Changing a nanobody against UPF0102 protein DDZ75_00970

The target is UPF0102 protein DDZ75_00970, from a Patescibacteria group bacterium; the sequence shown may be one domain of it.

Target sequence: MAIQQEVGKLGEDIAVKYLKNKGYSIIDRNYWKKWGEIDIVAEKDGITHFVEVKSVSYVTPATGVTYKTPAFDPQDHMNTEKKHRLHKVIETYMYSKDVKSEYQVDLMLVYLEHETKTAKVDFIENIEL

The binder is a nanobody, a single antibody domain that reaches its target mainly through three loops, CDR1, CDR2 and CDR3. Its residues are numbered straight along the chain shown, not by an antibody scheme.

Starting binder sequence: QVQLQESGGGTVQPGGSLKLSCSAAPEGFSRSMTVGWFRQAPGQEREFVAGIILSLGLTYYADSVKGRFTISRDNAMNAVYLQMNSVKAEDTAVYYCAADEVVLNFEKAEEYDYWGQGTQVTVSS

Predicted complex (target, then binder):
């Protein structure tokens, strides 16, 4: 498995553990259609959460250099096509699974913090698409 | 379910070297696992020594062992090793291997669900 796929899988696994620790139920993972993908579908207090997981930073074994990916793109409006695709796949999901609850879209930023020996999460709830 | 077994413990002179191994049964470690070494001296609490995220090969060390100990893995994920160099009297302890699928704080023993039975390391002058 390529290192980038391993980083992505680790980031998603961390996100799931964080959500479970916060009382969320994990409903689905990696729901995919050719027009879009939902990383995590979770539920808490009657609200469905469509969670996008981004970014894992780490130190490479070869150099000891800390790599950080952008934690969040503050120019999300500049990614209009991505937002449109996410809207479409969420609509597809809600229809196919008969989701009747209120929903929101959340962003989870996941990174490894080597100095503190922790995996850290920034959970940004209810982002605007 | 995974069952962990440590080996390689024994008596070593101060300044010497010793290599500990941790194996996972029945099929080795999952690539998604984090593996940690912990140690416990008599009358003391269990403390973190070193950890590795298997999928990334990313390693962490307690300050007290940094530069002296090296954690590593075999390529087949059948074993994780702790190479102990320049050992000191304060390194005398029972060394435990621990693992879990996802660990948020690598230094916290309660984050790890799977534990070996431990192997004694004695640094005698």
């Amino acid at each position: 498995m390529a290192i980038q796929q391993e980083v992505g899988k680790l980031g998603e696994d961390i996100a799931v553990k964080y959500l479970k620790n916060k009382g969320y139920s994990i409903i689905d993972r990696n729901y995919w259609k050719k027009w879009g993908e939902i990383d995590i579908v979770a539920e808490k207090d009657g609200i469905t959460h469509f969670v996008e997981v981004k970014s894992v930073s780490y130190v490479t074994p070869a150099t000891g250099v800390t790599y950080k990916t952008p934690a969040f793109d503050p120019q999300d409006h500049m990614n209009t096509e991505k937002k449109h695709r996410l809207h479409k796949v969420i609509e597809t999901y809600m229809y196919s699974k008969d989701v009747k609850s209120e929903y929101q879209v959340d962003l989870m930023l996941v990174y490894l913090e080597h100095e503190t020996k922790t995996a850290k999460v920034d959970f940004i709830e209810n982002i605007e698409l | 379910q995974v069952q962990l077994q440590e080996s390689g413990g024994g008596t070593v002179q101060p300044g010497g070297s010793l290599k500990l191994s941790c194996s996972a049964a029945p099929e080795g470690f999952s690539r998604s696992m984090t593996v940690g070494w912990f140690r416990q001296a008599p009358g003391q609490e269990r403390e973190f020594v070193a950890g590795i995220i298997l999928s990334l090969g990313l390693t962490y060390y307690a300050d007290s062992v940094k530069g002296r100990f090296t954690i590593s893995r075999d390529n087949a994920m059948n074993a994780v090793y702790l190479q102990m160099n320049s050992v000191k009297a304060e390194d005398t302890a029972v060394y435990y291997c621990a693992a879990d699928e996802v660990v948020l704080n690598f230094e916290k023993a309660e984050e790890y669900d799977y534990w070996g039975q431990g192997t004694q390391v004695t640094v005698s002058s």

The site on the target has two parts. One is a helical stretch near the start of the chain, I3 to N21, where greasy residues such as L10 and I14 sit among charged ones such as E6, D13 and K17. The other is a largely strand-forming stretch near the end, L112 to V121, which includes H114 and K117. Every structure and every verdict on binding below is computed; nothing here is measured. Each mutant is compared with the baseline, meaning the best design so far, and a mutant predicted to be better becomes the next baseline.

1. Q: Does L104F, in the binder's CDR3, favour binding or disfavour it?
A: It favours it, by prediction, and F104 joins the baseline. The old L104 rests against target K17 and shares a backbone-to-backbone hydrogen bond with A119. F104 keeps both and also touches I14, Y18 and A119. The larger, aromatic side chain probably helps by covering more greasy surface. The gain comes even though binder E111 loses its salt bridge with K17.

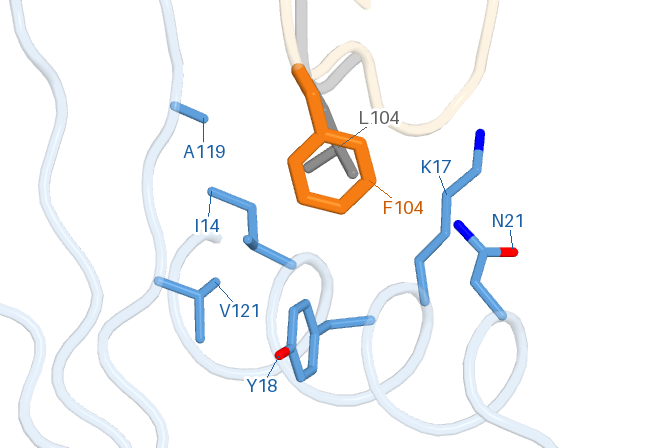
Close-up of L104F, with the old side chain in gray, the new one in orange and target residues, including I14, K17, Y18 and A119, in blue. Throughout, dashed lines are the polar contacts of just the one model drawn; the text goes by what most predictions agree on, which may be fewer bonds.

2. Q: Does the S32R/L58I mutant, with one change in CDR1 and one in CDR2, show enhanced affinity over the baseline?
A: Yes, enhanced affinity is predicted, and both changes are carried forward. S32 makes only slight contact with target D13, while R32 forms a salt bridge with it. Opposite charges attract, so this is a likely contributor, though R32 also lies near R29, another positive residue of the binder. At 58, leucine rests against T60 and H114, whereas isoleucine has only light contacts, with V59, Y67, L112 and H114. The two changes arrive together, so neither can claim the gain.

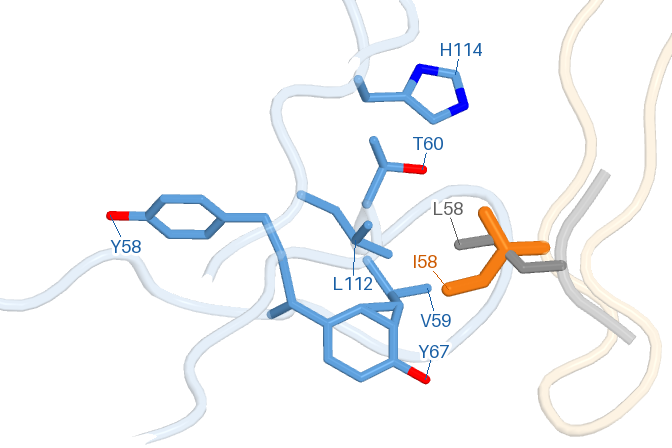
Close-up of L58I, with target residues including T60, Y67, L112 and H114.

3. Q: Does R31L/L56S, in CDR1 and CDR2, leave the binding affinity of the binder intact?
A: No, predicted affinity drops sharply, and the baseline stays. R31 holds a salt bridge with target E6, and L56 lies against I3, E6 and V7. The model cannot place the mutant reliably, so there are no new contacts to read. L31 has no charge to offer E6, and S56 is smaller and more polar than leucine; either loss could matter, and this mutant does not separate them.

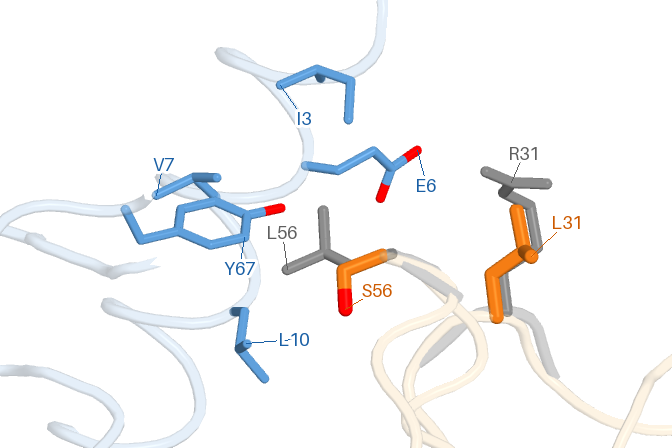
Close-up of R31L/L56S laid onto the earlier design's pose, with target residues including I3, E6, V7 and L10.

4. Q: What's the predicted binding outcome of F104Y/F106R, both in CDR3?
A: A large reduction, so neither change is kept. In the baseline, F104 touches I14, K17, Y18 and A119, and F106 lies against K117 and T118. Both also make backbone-to-backbone hydrogen bonds, F104 with A119 and F106 with K117. The mutant has no dependable modelled pose. One plausible problem is R106, which brings a positive charge towards the positive K117, but Y104 changes at the same time and may share the blame.

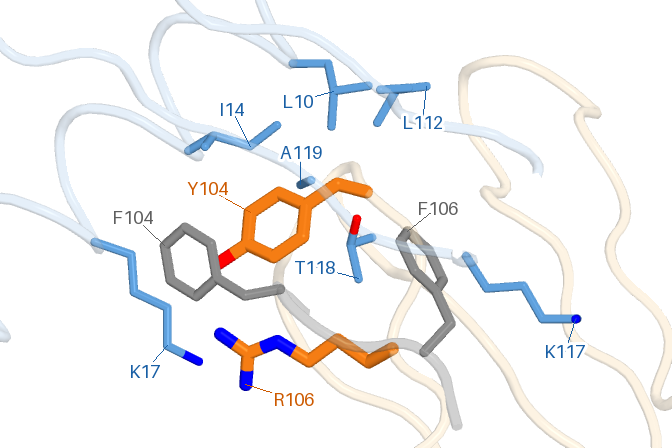
Close-up of F104Y/F106R laid onto the earlier design's pose, with target residues including I14, K17, K117 and A119.

5. Q: Does F106D, a single change in CDR3, sacrifice binding strength?
A: Yes, predicted strength is sacrificed, and heavily; F106 stays. This time the new charge is negative, which ought to attract K117, yet the model still finds no trustworthy pose. The likely reason is that D106 is small and charged where F106 offers a broad greasy surface to K117 and T118. Matching one charge does not appear to make up for that.

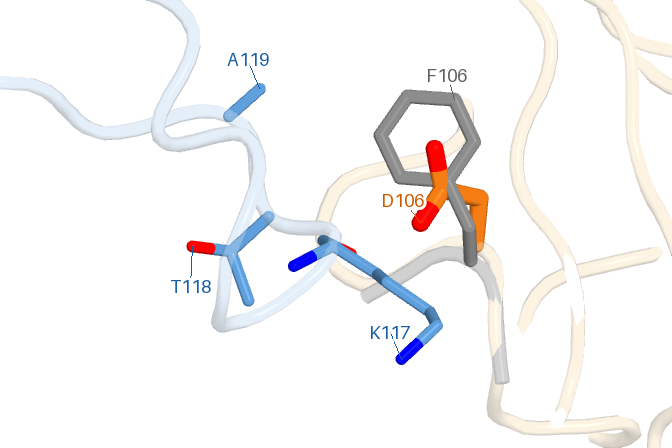
Close-up of F106D laid onto the earlier design's pose, with target residues K117, T118 and A119.

6. Q: I'm planning to introduce E101R in CDR3. What happens to binding?
A: Predicted binding stays put, and the baseline keeps E101. That glutamate has no lasting contact with the target. R101 reaches D13, but only lightly and without a salt bridge, which may be why reversing the charge gains nothing here.

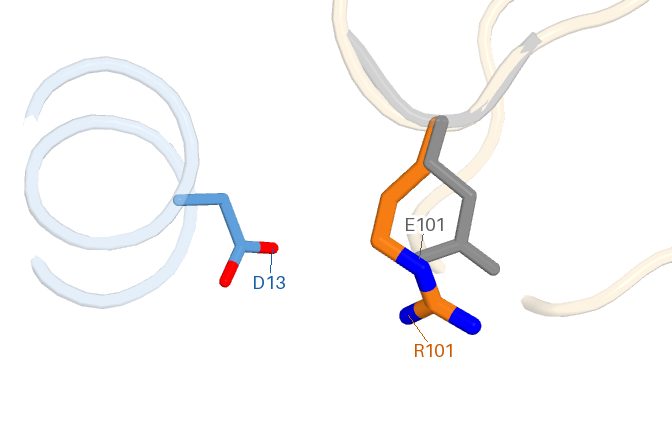
Close-up of E101R, with target residue D13.

7. Q: Does F104V/F106L, again in CDR3, favour binding or disfavour it?
A: It strongly disfavours it, by prediction, and the baseline is unchanged. Both new side chains are still greasy, but both are smaller than phenylalanine and neither is aromatic. The baseline's contacts with I14, K17, Y18 and A119 from 104, and with K117 and T118 from 106, cannot be traced in the mutant, which has no reliable pose. Lost bulk is a reasonable suspicion, but the pair does not show at which position.

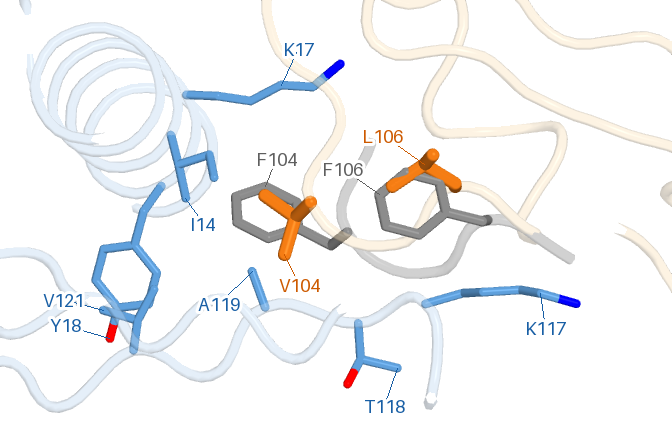
Close-up of F104V/F106L, with target residues including I14, Y18, K117 and T118.

8. Q: Does the N105Q/F106L mutant, changed at two neighbouring CDR3 positions, show enhanced affinity over the baseline?
A: No, predicted affinity is much diminished, and neither change is kept. N105 rests against target T118, beside F106 on K117 and T118. Glutamine keeps the polar amide of asparagine but is longer, so it may fit less well beside T118. L106 is also present, however, and with no confident placement the contacts cannot settle which change does the harm.

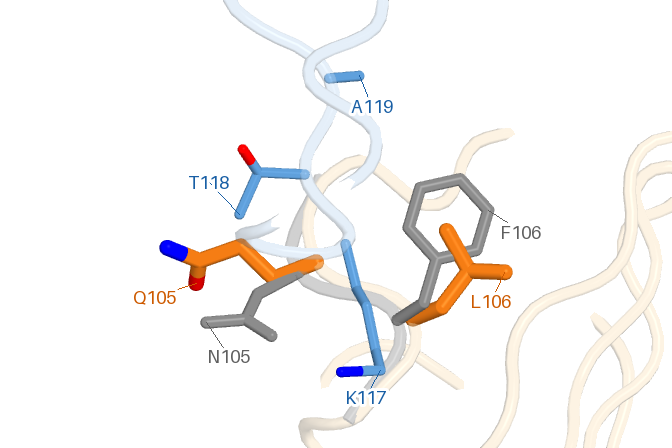
Close-up of N105Q/F106L laid onto the earlier design's pose, with target residues K117, T118 and A119.

9. Q: Does V102Y, alone in CDR3, leave the binding affinity of the binder intact?
A: No, predicted affinity drops steeply, and V102 stays. The valine nestles against D13, I14 and K17 on the target helix, and its backbone hydrogen-bonds to K17. Tyrosine is far bulkier and carries a polar hydroxyl, so it probably does not fit where the compact valine does. As a single change, it carries the whole loss.

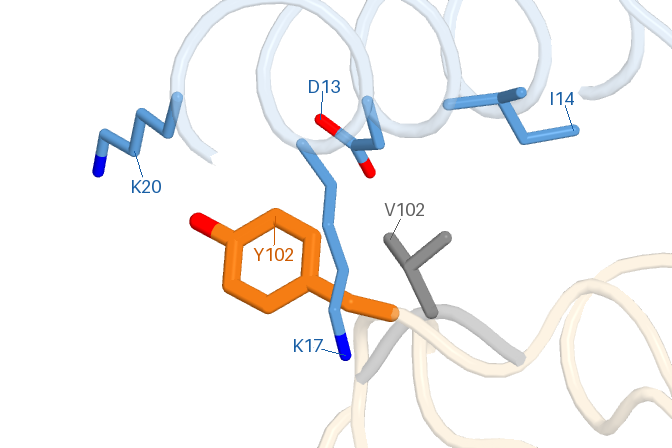
Close-up of V102Y laid onto the earlier design's pose, with target residues D13, I14, K17 and K20.

10. Q: What's the predicted binding outcome of D100A/F106L, both in CDR3?
A: An improvement, and both changes enter the baseline. The contacts do not readily explain it. D100 gives up a salt bridge with K17, and A100 has no steady contact in its place. L106 keeps the backbone pairing with K117 and still rests against that residue, but loses T118. Elsewhere, R32 gains contact with K9 and is no longer crowded by R29, while F104 loses A119. The credit belongs to the pair.

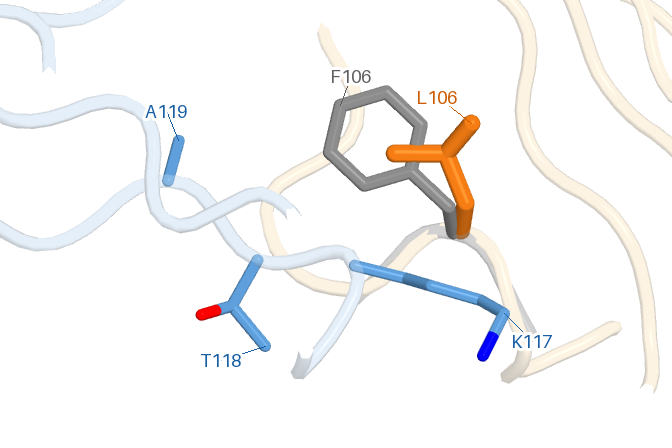
Close-up of F106L from the D100A/F106L mutant, with target residues K117, T118 and A119.

11. Q: Does R32Y/T59S, in CDR1 and CDR2, sacrifice binding strength?
A: Yes, a great deal of predicted strength is sacrificed, and the baseline holds. R32 touches K9 and D13 and forms a salt bridge with D13, which an uncharged tyrosine cannot replace. That is a likely part of the loss. T59 hydrogen-bonds to H114 through its backbone, which serine also has, so its role is harder to judge. The mutant has no dependable pose, and the two effects stay entangled.

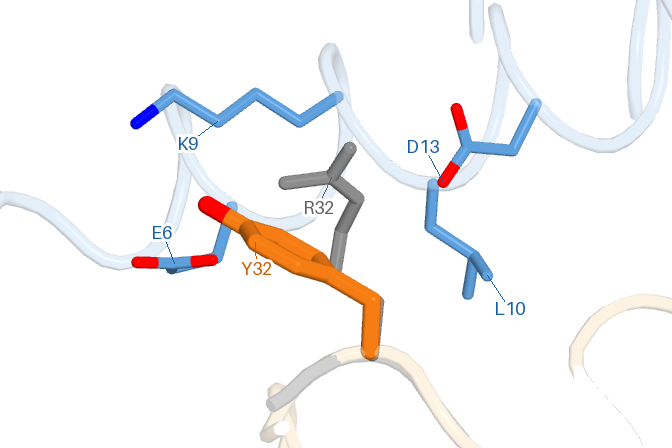
Close-up of R32Y laid onto the earlier design's pose, with target residues E6, K9, L10 and D13.

12. Q: I'm planning to introduce E101R/F104L in CDR3. What happens to binding?
A: Predicted binding stays put, so neither change is adopted. R101 now forms a salt bridge with D13, but it sits near the positive R29, as R32 does again, and R32 loses K9. L104 keeps I14, K17 and the backbone pairing with A119 but gives up Y18. Gains and losses may simply cancel.

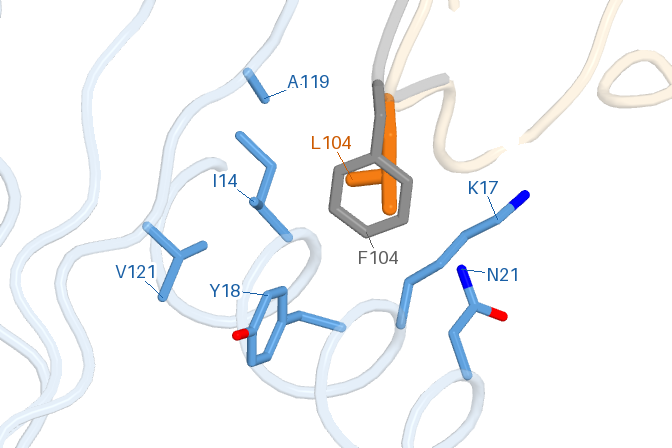
Close-up of F104L from the E101R/F104L mutant, with target residues including I14, K17, Y18 and A119.

13. Q: Does E101R/L106F, also in CDR3, favour binding or disfavour it?
A: Neither, it seems, by prediction; the baseline remains. F106 recovers contact with T118 and keeps both its contact and its backbone pairing with K117. R101 again pairs with D13 while crowding R29, and R32 again loses K9. Leucine and phenylalanine are both greasy, which may be why this swap costs little, although R101 could be masking a small effect.

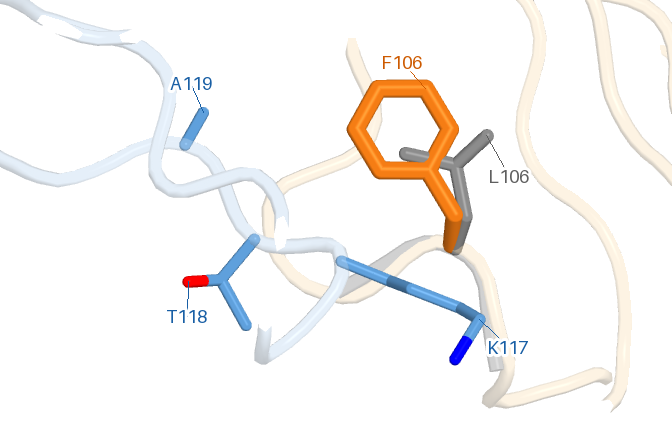
Close-up of L106F from the E101R/L106F mutant, with target residues K117, T118 and A119.

14. Q: Does the Y60Q/E107N mutant, changed in CDR2 and CDR3, show enhanced affinity over the baseline?
A: No, predicted affinity is greatly diminished, and both original residues stay. Y60 lies against H114 and K117, and E107 forms a salt bridge with K117. Q60 loses the aromatic ring and N107 loses the negative charge, so both changes plausibly weaken the hold around K117. Without a reliable pose, their shares cannot be divided.

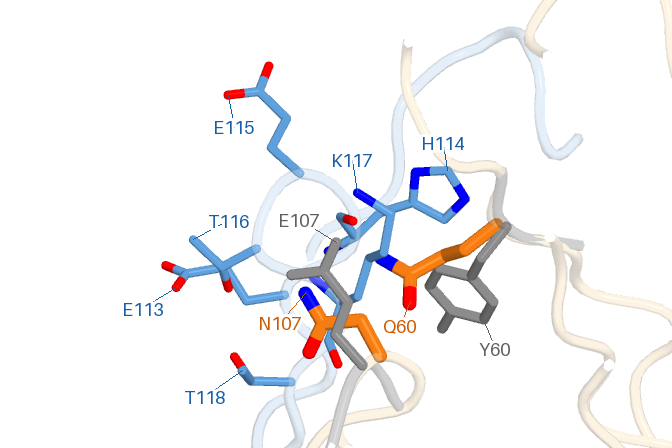
Close-up of Y60Q/E107N laid onto the earlier design's pose, with target residues including H114, T116, K117 and T118.

15. Q: Does T59S/Y60L, at neighbouring CDR2 positions, leave the binding affinity of the binder intact?
A: No, predicted affinity drops severely, and the baseline is kept. L60 is greasy but lacks the aromatic ring that Y60 sets against H114 and K117, which may be part of the trouble. S59 could still offer a backbone hydrogen bond to H114, yet the model gives no trustworthy pose, and the pair hides which change matters more.

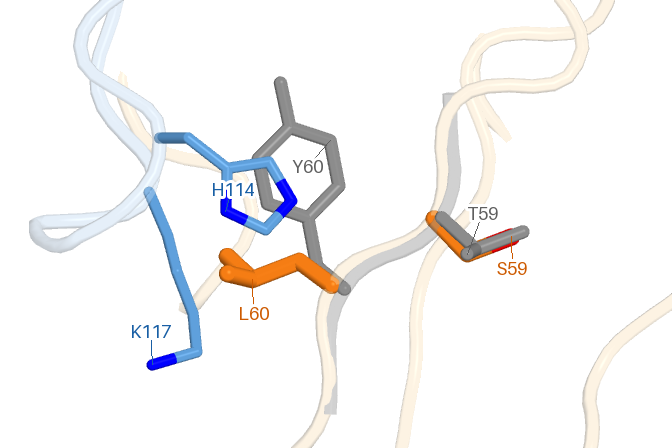
Close-up of T59S/Y60L laid onto the earlier design's pose, with target residues H114 and K117.

The best design overall is therefore the baseline set by D100A/F106L. It differs from the start by S32R, L58I, D100A, L104F and F106L, and is predicted to bind far better.

Final binder sequence: QVQLQESGGGTVQPGGSLKLSCSAAPEGFSRRMTVGWFRQAPGQEREFVAGIILSLGITYYADSVKGRFTISRDNAMNAVYLQMNSVKAEDTAVYYCAAAEVVFNLEKAEEYDYWGQGTQVTVSS

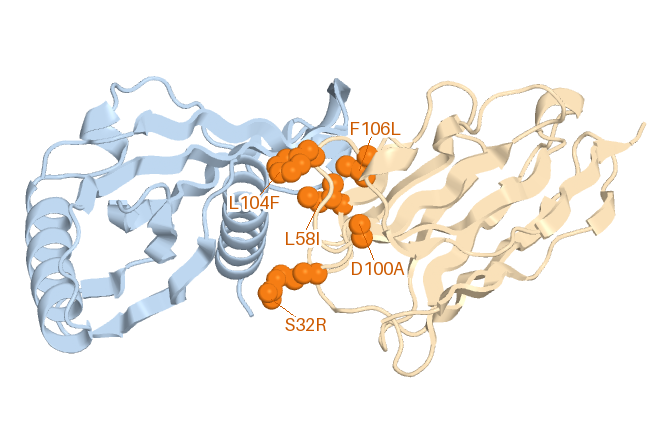
The whole final complex, with the target in pale blue, the binder in pale orange and the side chains that differ from the start as orange spheres.

What does this target want from a binder? On its helix, the predictions favor positive charge facing the acids: R31 opposite E6 and R32 opposite D13, though each was removed only alongside another change. Between them, a greasy L56 suits I3, E6 and V7, with the same caution. V102 should stay compact, since tyrosine fails there on its own. Position 104 favors a large greasy side chain: phenylalanine beats leucine when tested alone, although leucine comes out level later, beside E101R. Valine and tyrosine at 104 appear only in failed pairs.

Along the strand, 106 wants a greasy, uncharged residue. Aspartate fails alone and arginine fails in a pair, while leucine and phenylalanine can each serve, leucine's success coming with D100A. Around K117 and H114, the predictions favor keeping aromatic Y60 and negative E107; T59 and N105 are also safer left alone, though none of these four is tested singly. Position 101 is tolerant, and adding a positive charge there brings no predicted gain. Above all, avoid charge at 106 and bulk at 102.